The target was a bacterial STAS domain-containing protein.

Target sequence: MIILNFAHPLTAEQRAQIEALTGEPVDQVITVGVHFDNAQPFLPQLEALMAQIPLDAETWQTASILVNPPSLNFITALLLAELHGRMGYFPPIIRLRPLNTVPPRYEVAEILNLNAVREAARARRYRG

Starting minibinder sequence: NSRERFRRIVKRLIRIYANGMSEEDLENALGFVKKMEDEKFKKEALKVYEIIKKLMEERRKRQ

Computed backbone of the complex, before any changes:
């Protein structure tokens, strides 16, 4: 499995949690810094972000990809649309949850299967 | 190498059906099958392609 990480680096504990939740080994983590200029249009900045990811068209379509999304909601929305276009379906995403610790730490709470959400919603359209 | 590529391509074919993807996606994935160098794996991937194609056609007829 390949993790595309658009947020803070994943800890060894978080990678172990991901392997436990998915039942798959983490073969690669690609970490990409996300620093959009809010004063400029986002689409050219998304193009620049995507250019940093060293995956070819076949790998986008055939690999098992898990995404840790960026913090800004607008960037995440654009990114998910772009990834669906490249992959043909929505990749699953990581949900991190804060722990009540000092210093603050985050655990992997769940893997959200966005494509399953999409398909369930589509099924309701046809029944009703 | 060849085994890993085979597994990835077969997994793609299965996902196309399971995720409600398009016939265009299926034809593109056939392109990956045709580029495979190992003839035994290519033959097996073609069998999976034909099964997925049939399942997608049956689903379309029911809709």
């Amino acid at each position: 499995m390949i993790i595309l990480n658009f947020a803070h680096p994943l800890t060894a504990e978080q990678r172990a949690q991901i392997e436990a939740l998915t039942g798959e080994p983490v073969d690669q983590v690609i970490t990409v810094g996300v620093h959009f200029d809010n004063a400029q249009p986002f689409l050219p900045q998304l193009e620049a972000l995507m250019a940093q990811i060293p995956l070819d068209a076949e790998t986008w379509q055939t690999a098992s990809i898990l995404v840790n999304p960026p913090s800004l909601n607008f960037i995440t929305a654009l990114l998910l649309a772009e990834l669906h276009g490249r992959m043909g379906y929505f990749p699953p995403i990581i949900r991190l949850r804060p722990l009540n610790t000092v210093p603050p730490r985050y655990e992997v709470a769940e893997i959200l299967n966005l494509n399953a959400v999409r398909e369930a919603a589509r099924a309701r359209r046809y029944r009703g | 190498n060849s085994r890993e590529r085979f597994r990835r391509i077969v997994k793609r074919l299965i996902r196309i059906y399971a995720n409600g993807m398009s016939e265009e996606d299926l034809e593109n994935a056939l392109g990956f099958v045709k580029k495979m160098e190992d003839e035994k794996f290519k033959k097996e991937a073609l069998k999976v392609y034909e099964i997925i194609k049939k399942l997608m056609e049956e689903r379309r007829k029911r809709q």

All structures and binding outcomes described here were predicted by computation, and none was measured.

The first variant placed methionine in place of the binder's Asn19, and the modelled interaction was essentially unchanged. On the binder's first helix, the asparagine had rested against the target's Tyr89 and Asn115 and hydrogen-bonded to the latter. Methionine kept the packing without the bond, which suggested that this bond added little. The starting design remained the template.

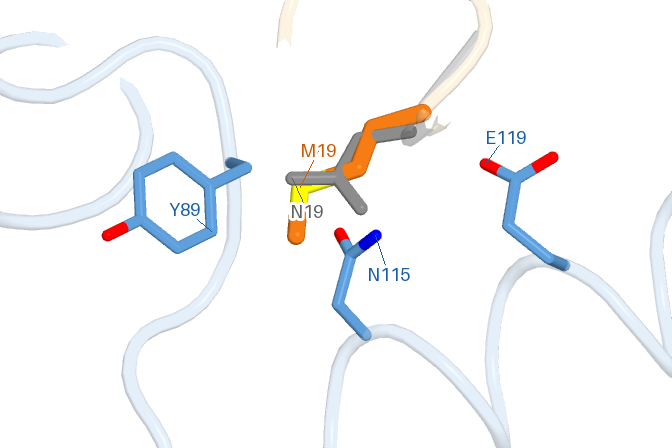
Methionine (orange) in place of the binder's Asn19 (gray), with the target's Tyr89, Asn115 and Glu119 in blue. Here and below, any dashes link polar atoms that lie close in one sampled model; the description keeps to bonds found in a majority of the models.

Leucine in place of the binder's Arg5 was strongly disfavored by the calculation. The arginine, early in the first helix, had formed a salt bridge with the target's Glu58. An uncharged leucine could not supply that pairing, a plausible cause of the loss, although the variant could not be positioned reliably on the target.

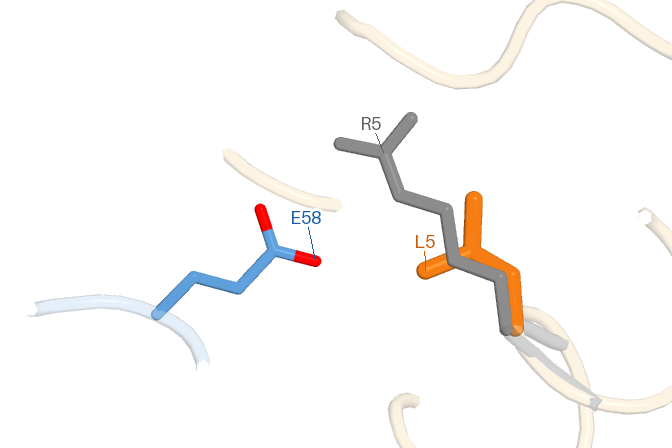
Leucine in place of Arg5, overlaid on the template's pose near the target's Glu58.

With tyrosine in place of Asn28, on its second helix, the binder was less likely to bind, by the model. The asparagine had hydrogen-bonded to the target's Gln61. A long aromatic side chain may have been a poor substitute for the compact amide, but the predicted arrangement was too uncertain to show this.

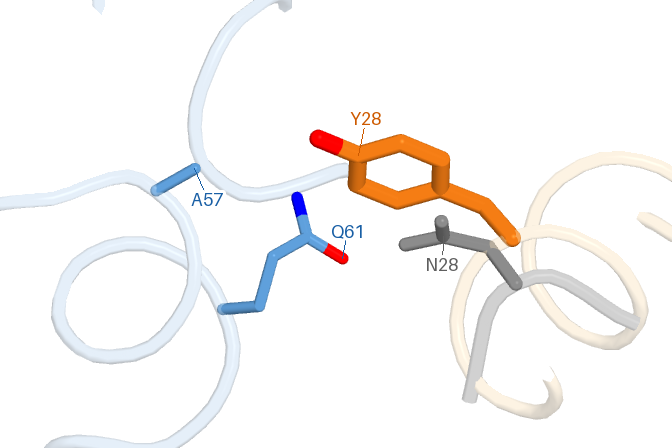
Tyrosine in place of Asn28, with the target's Ala57 and Gln61.

Alanine in place of the binder's Arg12 made the modelled interaction much stronger. From the middle of the first helix, the arginine had hydrogen-bonded to the target backbone at Gln61 and Met87 and lain against Gln61 and Thr62. Alanine touched only Thr62. The binder's Arg8 gained contact with the target's Ala63, while its Lys11 lost a salt bridge to Glu24 and a hydrogen bond to Ser64, and its Asn19 lost a hydrogen bond to Asn115. An improvement despite these losses suggested that a small side chain let the helix sit more comfortably against the target. This variant became the template.

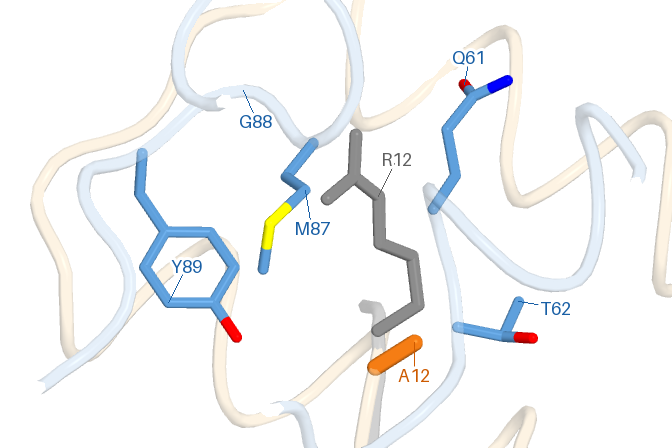
Alanine in place of Arg12, with the target's Gln61, Thr62, Met87, Gly88 and Tyr89.

The calculation disfavored serine in place of the binder's Arg8. One helical turn from position 12, the arginine had stretched across the target's Thr62 and Ala63, whereas serine only grazed Thr62. It was probably too short to cover the same surface.

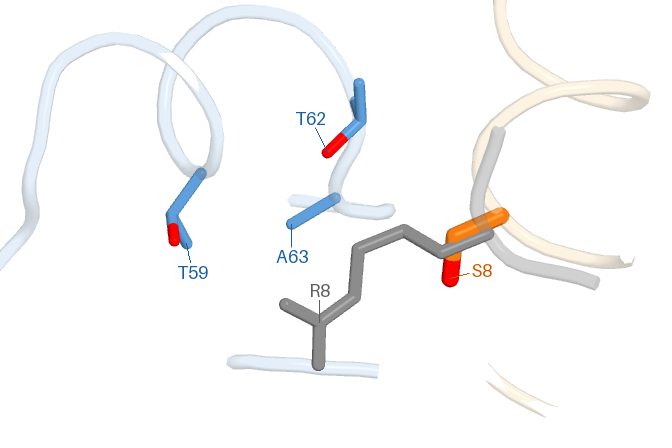
Serine in place of Arg8, with the target's Thr59, Thr62 and Ala63.

Isoleucine in place of the binder's Ala29 made binding more likely, by the model. The alanine, on the second helix, had made no consistent contact with the target. Isoleucine reached the target's Gln61, although the binder's Phe32 lost touch with Thr62. The branched hydrocarbon may have filled space beside the glutamine, whose methylene groups offer some nonpolar surface. The substitution joined Ala12 in the template.

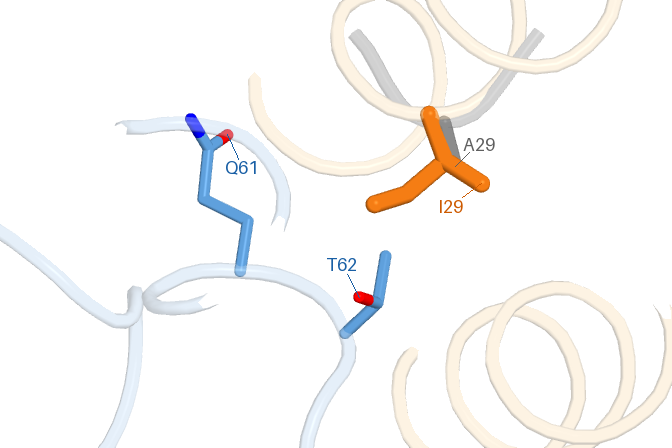
Isoleucine in place of Ala29, with the target's Gln61 and Thr62.

With glutamate in place of the binder's Arg15, the modelled interaction became much weaker. In the template, this first-helix arginine hydrogen-bonded to the target's Thr62 backbone and to Tyr89, and also leaned on that tyrosine. Glutamate held no lasting contact. Its shorter, negatively charged side chain could not donate hydrogen bonds, and presumably did not suit a site offering backbone oxygens.

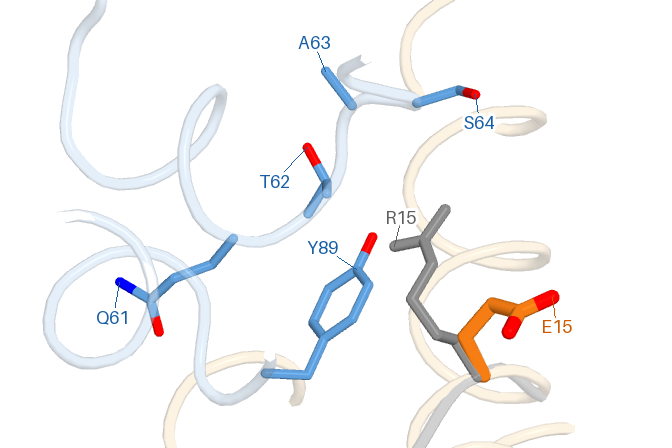
Glutamate in place of Arg15, with the target's Gln61 to Ser64 and Tyr89.

A variant with tyrosine in place of Arg15 was far less likely to bind, by the model. The new ring still met the target's Tyr89, but both of the arginine's hydrogen bonds were gone. The binder's Lys11 regained its links to the target's Glu24 and Ser64, and its Asn19 exchanged one hydrogen bond to Asn115 for another. Neither these shifts nor aromatic packing appeared to replace the guanidinium group.

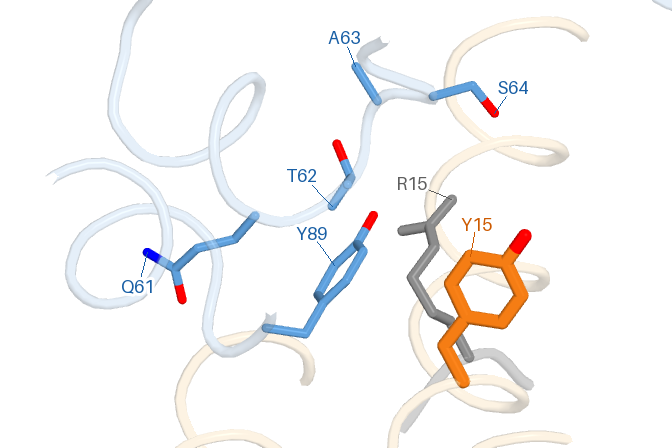
Tyrosine in place of Arg15, with the target's Gln61 to Ser64 and Tyr89.

Valine in place of the binder's Ile29 was neither favored nor disfavored by the calculation. One carbon smaller, valine only brushed the target's Gln61, where isoleucine had packed against it. Close contact with Gln61 therefore seemed an incomplete explanation of the earlier gain over alanine. The template kept isoleucine.

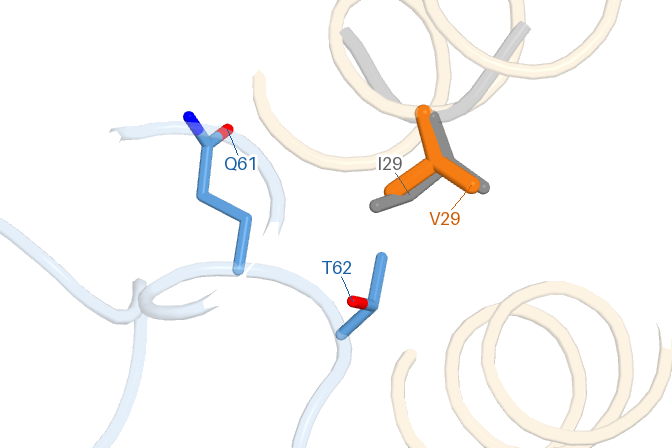
Valine in place of Ile29, with the target's Gln61 and Thr62.

Tyrosine in place of Ile29 greatly weakened the modelled interaction. No dependable arrangement of the complex emerged, leaving it unclear what replaced the isoleucine's contact with the target's Gln61. A space that accepted valine or isoleucine may have been too tight for a rigid phenol ring.

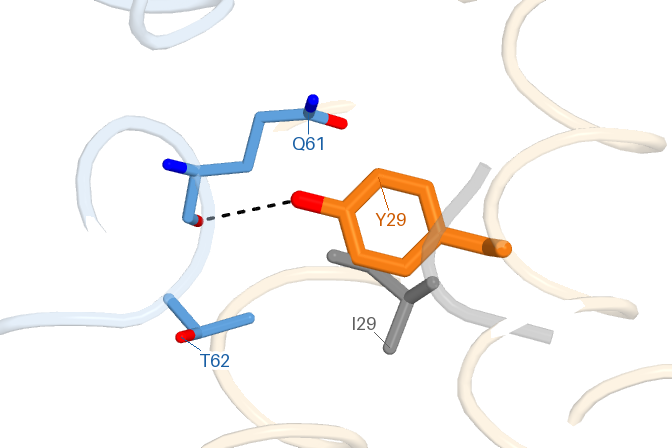
Tyrosine in place of Ile29, with the target's Gln61 and Thr62.

Threonine in place of the binder's Arg15 was heavily disfavored by the calculation. It preserved contact with the target's Tyr89, and the salt bridge from the binder's Lys11 to Glu24 returned. Its hydroxyl, however, reproduced neither of the arginine's hydrogen bonds, probably for lack of reach.

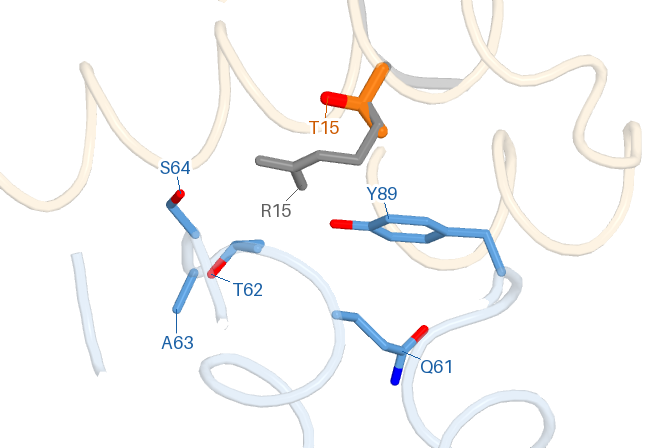
Threonine in place of Arg15, with the target's Gln61 to Ser64 and Tyr89.

Histidine in place of Ala12 left the binder much less likely to bind, by the model. Where alanine had met only the target's Thr62, the ring also touched Gln61 and Tyr89 and hydrogen-bonded to the Gln61 backbone. Other binder residues adjusted: Arg15 moved its backbone bond from Thr62 to Gln61, Asn19 and Asn28 lost their hydrogen bonds to the target, and Lys11 recovered its links to Glu24 and Ser64. The added bulk seemed to gain contacts at the expense of a better arrangement around it.

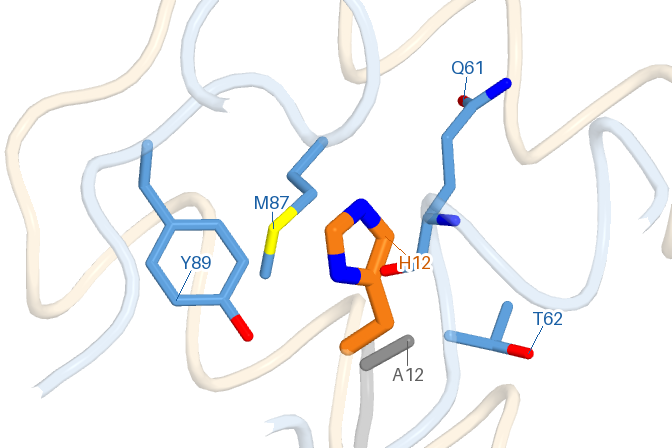
Histidine in place of Ala12, with the target's Gln61, Thr62, Met87 and Tyr89.

With valine in place of the binder's Arg15, the modelled interaction grew weaker. Valine lay against the target's Tyr89 but could form neither of the arginine's hydrogen bonds. The binder's Lys11 paired with the target's Glu24, while its Glu4 approached the like-charged Asp27 of the target. The missing bonds again offered a likely cause, although the contacts did not explain why valine cost less than the similarly shaped threonine.

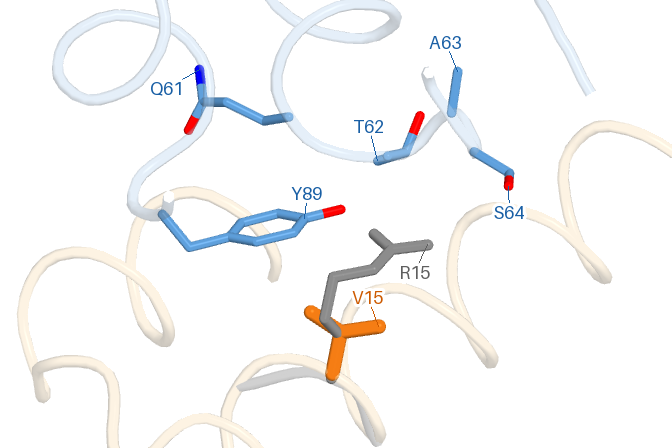
Valine in place of Arg15, with the target's Gln61 to Ser64 and Tyr89.

Histidine in place of Phe32, on the binder's second helix, was disfavored by the calculation. Phenylalanine had covered the target's Glu58 and Gln61. Histidine stayed against Glu58 and hydrogen-bonded to Gln61, but the binder's Asn28 lost its own bond to that glutamine. The variant apparently traded one hydrogen bond for another while giving up nonpolar packing.

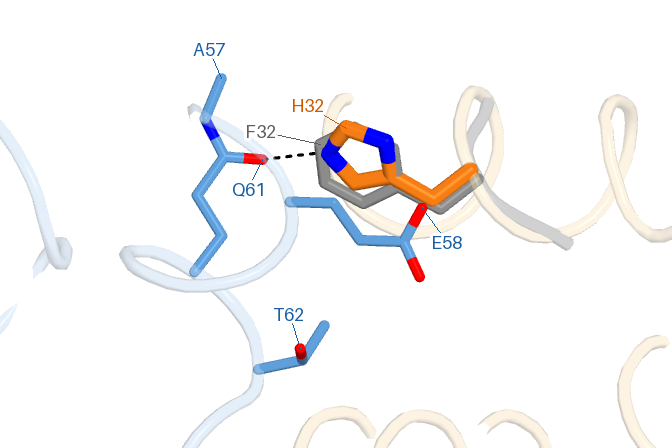
Histidine in place of Phe32, with the target's Ala57, Glu58, Gln61 and Thr62.

Leucine in place of the binder's Arg5, now on the template carrying Ala12 and Ile29, made binding less likely, by the model. This time the leucine could be located, and it made only glancing contact with the target's Glu58. A loss on two different templates supported the inference that the arginine's salt bridge mattered.

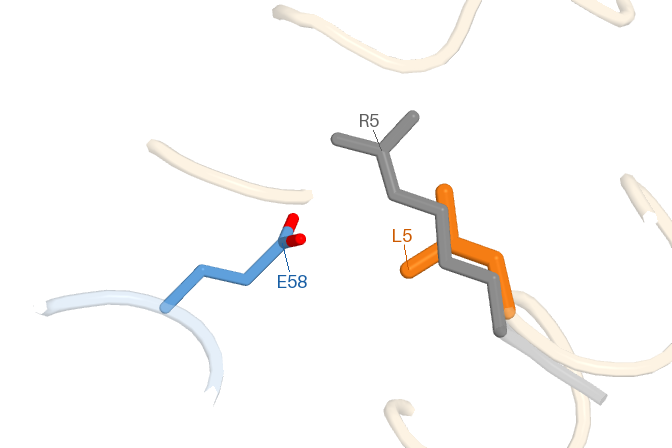
Leucine in place of Arg5, with the target's Glu58.

Glutamine in place of Met21, in the loop between the binder's first two helices, strengthened the modelled interaction. Both side chains rested on the target's Gly88 and Tyr89, and the differences lay nearby. The binder's Arg15 added a hydrogen bond to the target's Ala63 backbone, and its Asn19 gained packing against Tyr89. The benefit may thus have been indirect, with a polar residue of similar length letting its neighbors settle. The substitution was carried into the template.

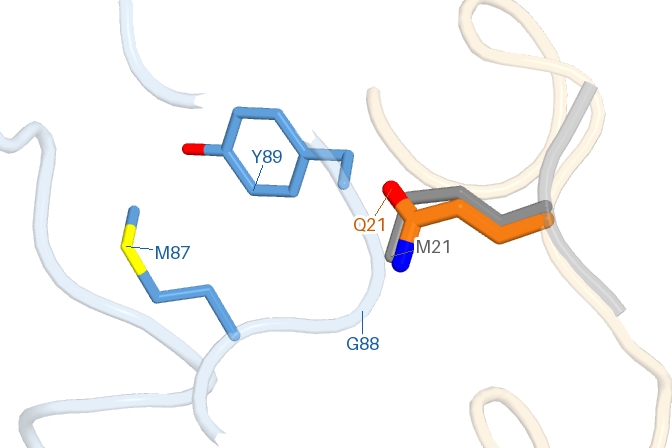
Glutamine in place of Met21, with the target's Met87, Gly88 and Tyr89.

Arginine in place of Ala12, restoring the binder's original residue, was disfavored by the calculation. Beyond alanine's single contact with the target's Thr62, it packed against Gln61 and Tyr89 and hydrogen-bonded to Tyr89 and the backbone of Gln61 and Ala63. Meanwhile the binder's Arg15 lost its bonds to Thr62, Ala63 and Tyr89. The two arginines, a helical turn apart, appeared to compete for the same patch, and alanine was retained.

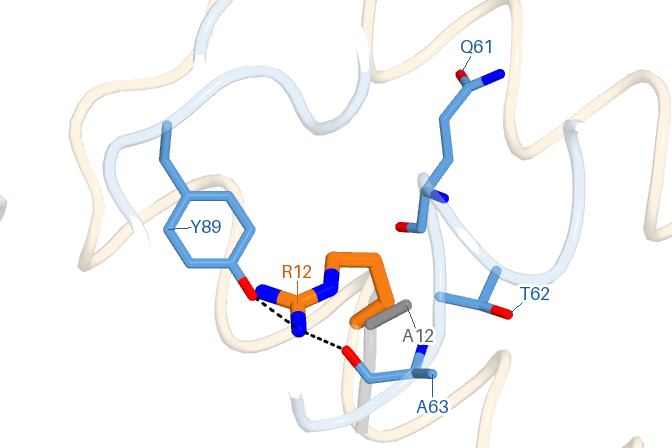
Arginine in place of Ala12, with the target's Gln61, Thr62, Ala63 and Tyr89.

The best design carried alanine in place of Arg12, glutamine in place of Met21 and isoleucine in place of Ala29. By the model, it was far more likely to bind than the starting design, and its interface was predicted with confidence.

Final sequence: NSRERFRRIVKALIRIYANGQSEEDLENILGFVKKMEDEKFKKEALKVYEIIKKLMEERRKRQ

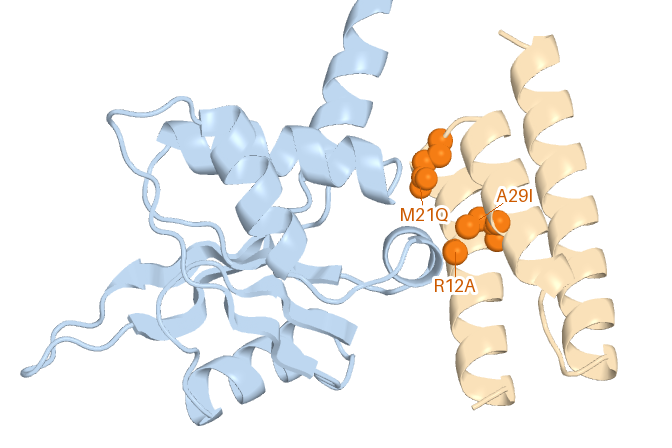
The final complex, with the target in pale blue, the binder in pale orange and the substituted side chains as orange spheres.

The predictions favored a binder that engaged the target from Glu58 to Ala63 and around Tyr89. On the binder's first helix, they called for arginine at position 15 to bond with the target backbone and Tyr89, arginine at 5 to pair with Glu58, and a long side chain at 8 to cover Thr62 and Ala63. Between these, position 12 did best as a small alanine. Position 19 accepted asparagine or methionine in the starting design, and glutamine was preferred to methionine at loop position 21. On the second helix, the favored set around the target's Gln61 was asparagine at 28, isoleucine or valine at 29, and phenylalanine at 32.

The calculation argued against bulk at binder position 12, tyrosine at 28 or 29, histidine at 32, and every replacement tried for Arg5, Arg8 or Arg15. Additional polar contacts were an unreliable guide: the salt bridge from the binder's Lys11 to the target's Glu24 was dispensable, and new hydrogen bonds brought no predicted benefit when they displaced those of a neighbor.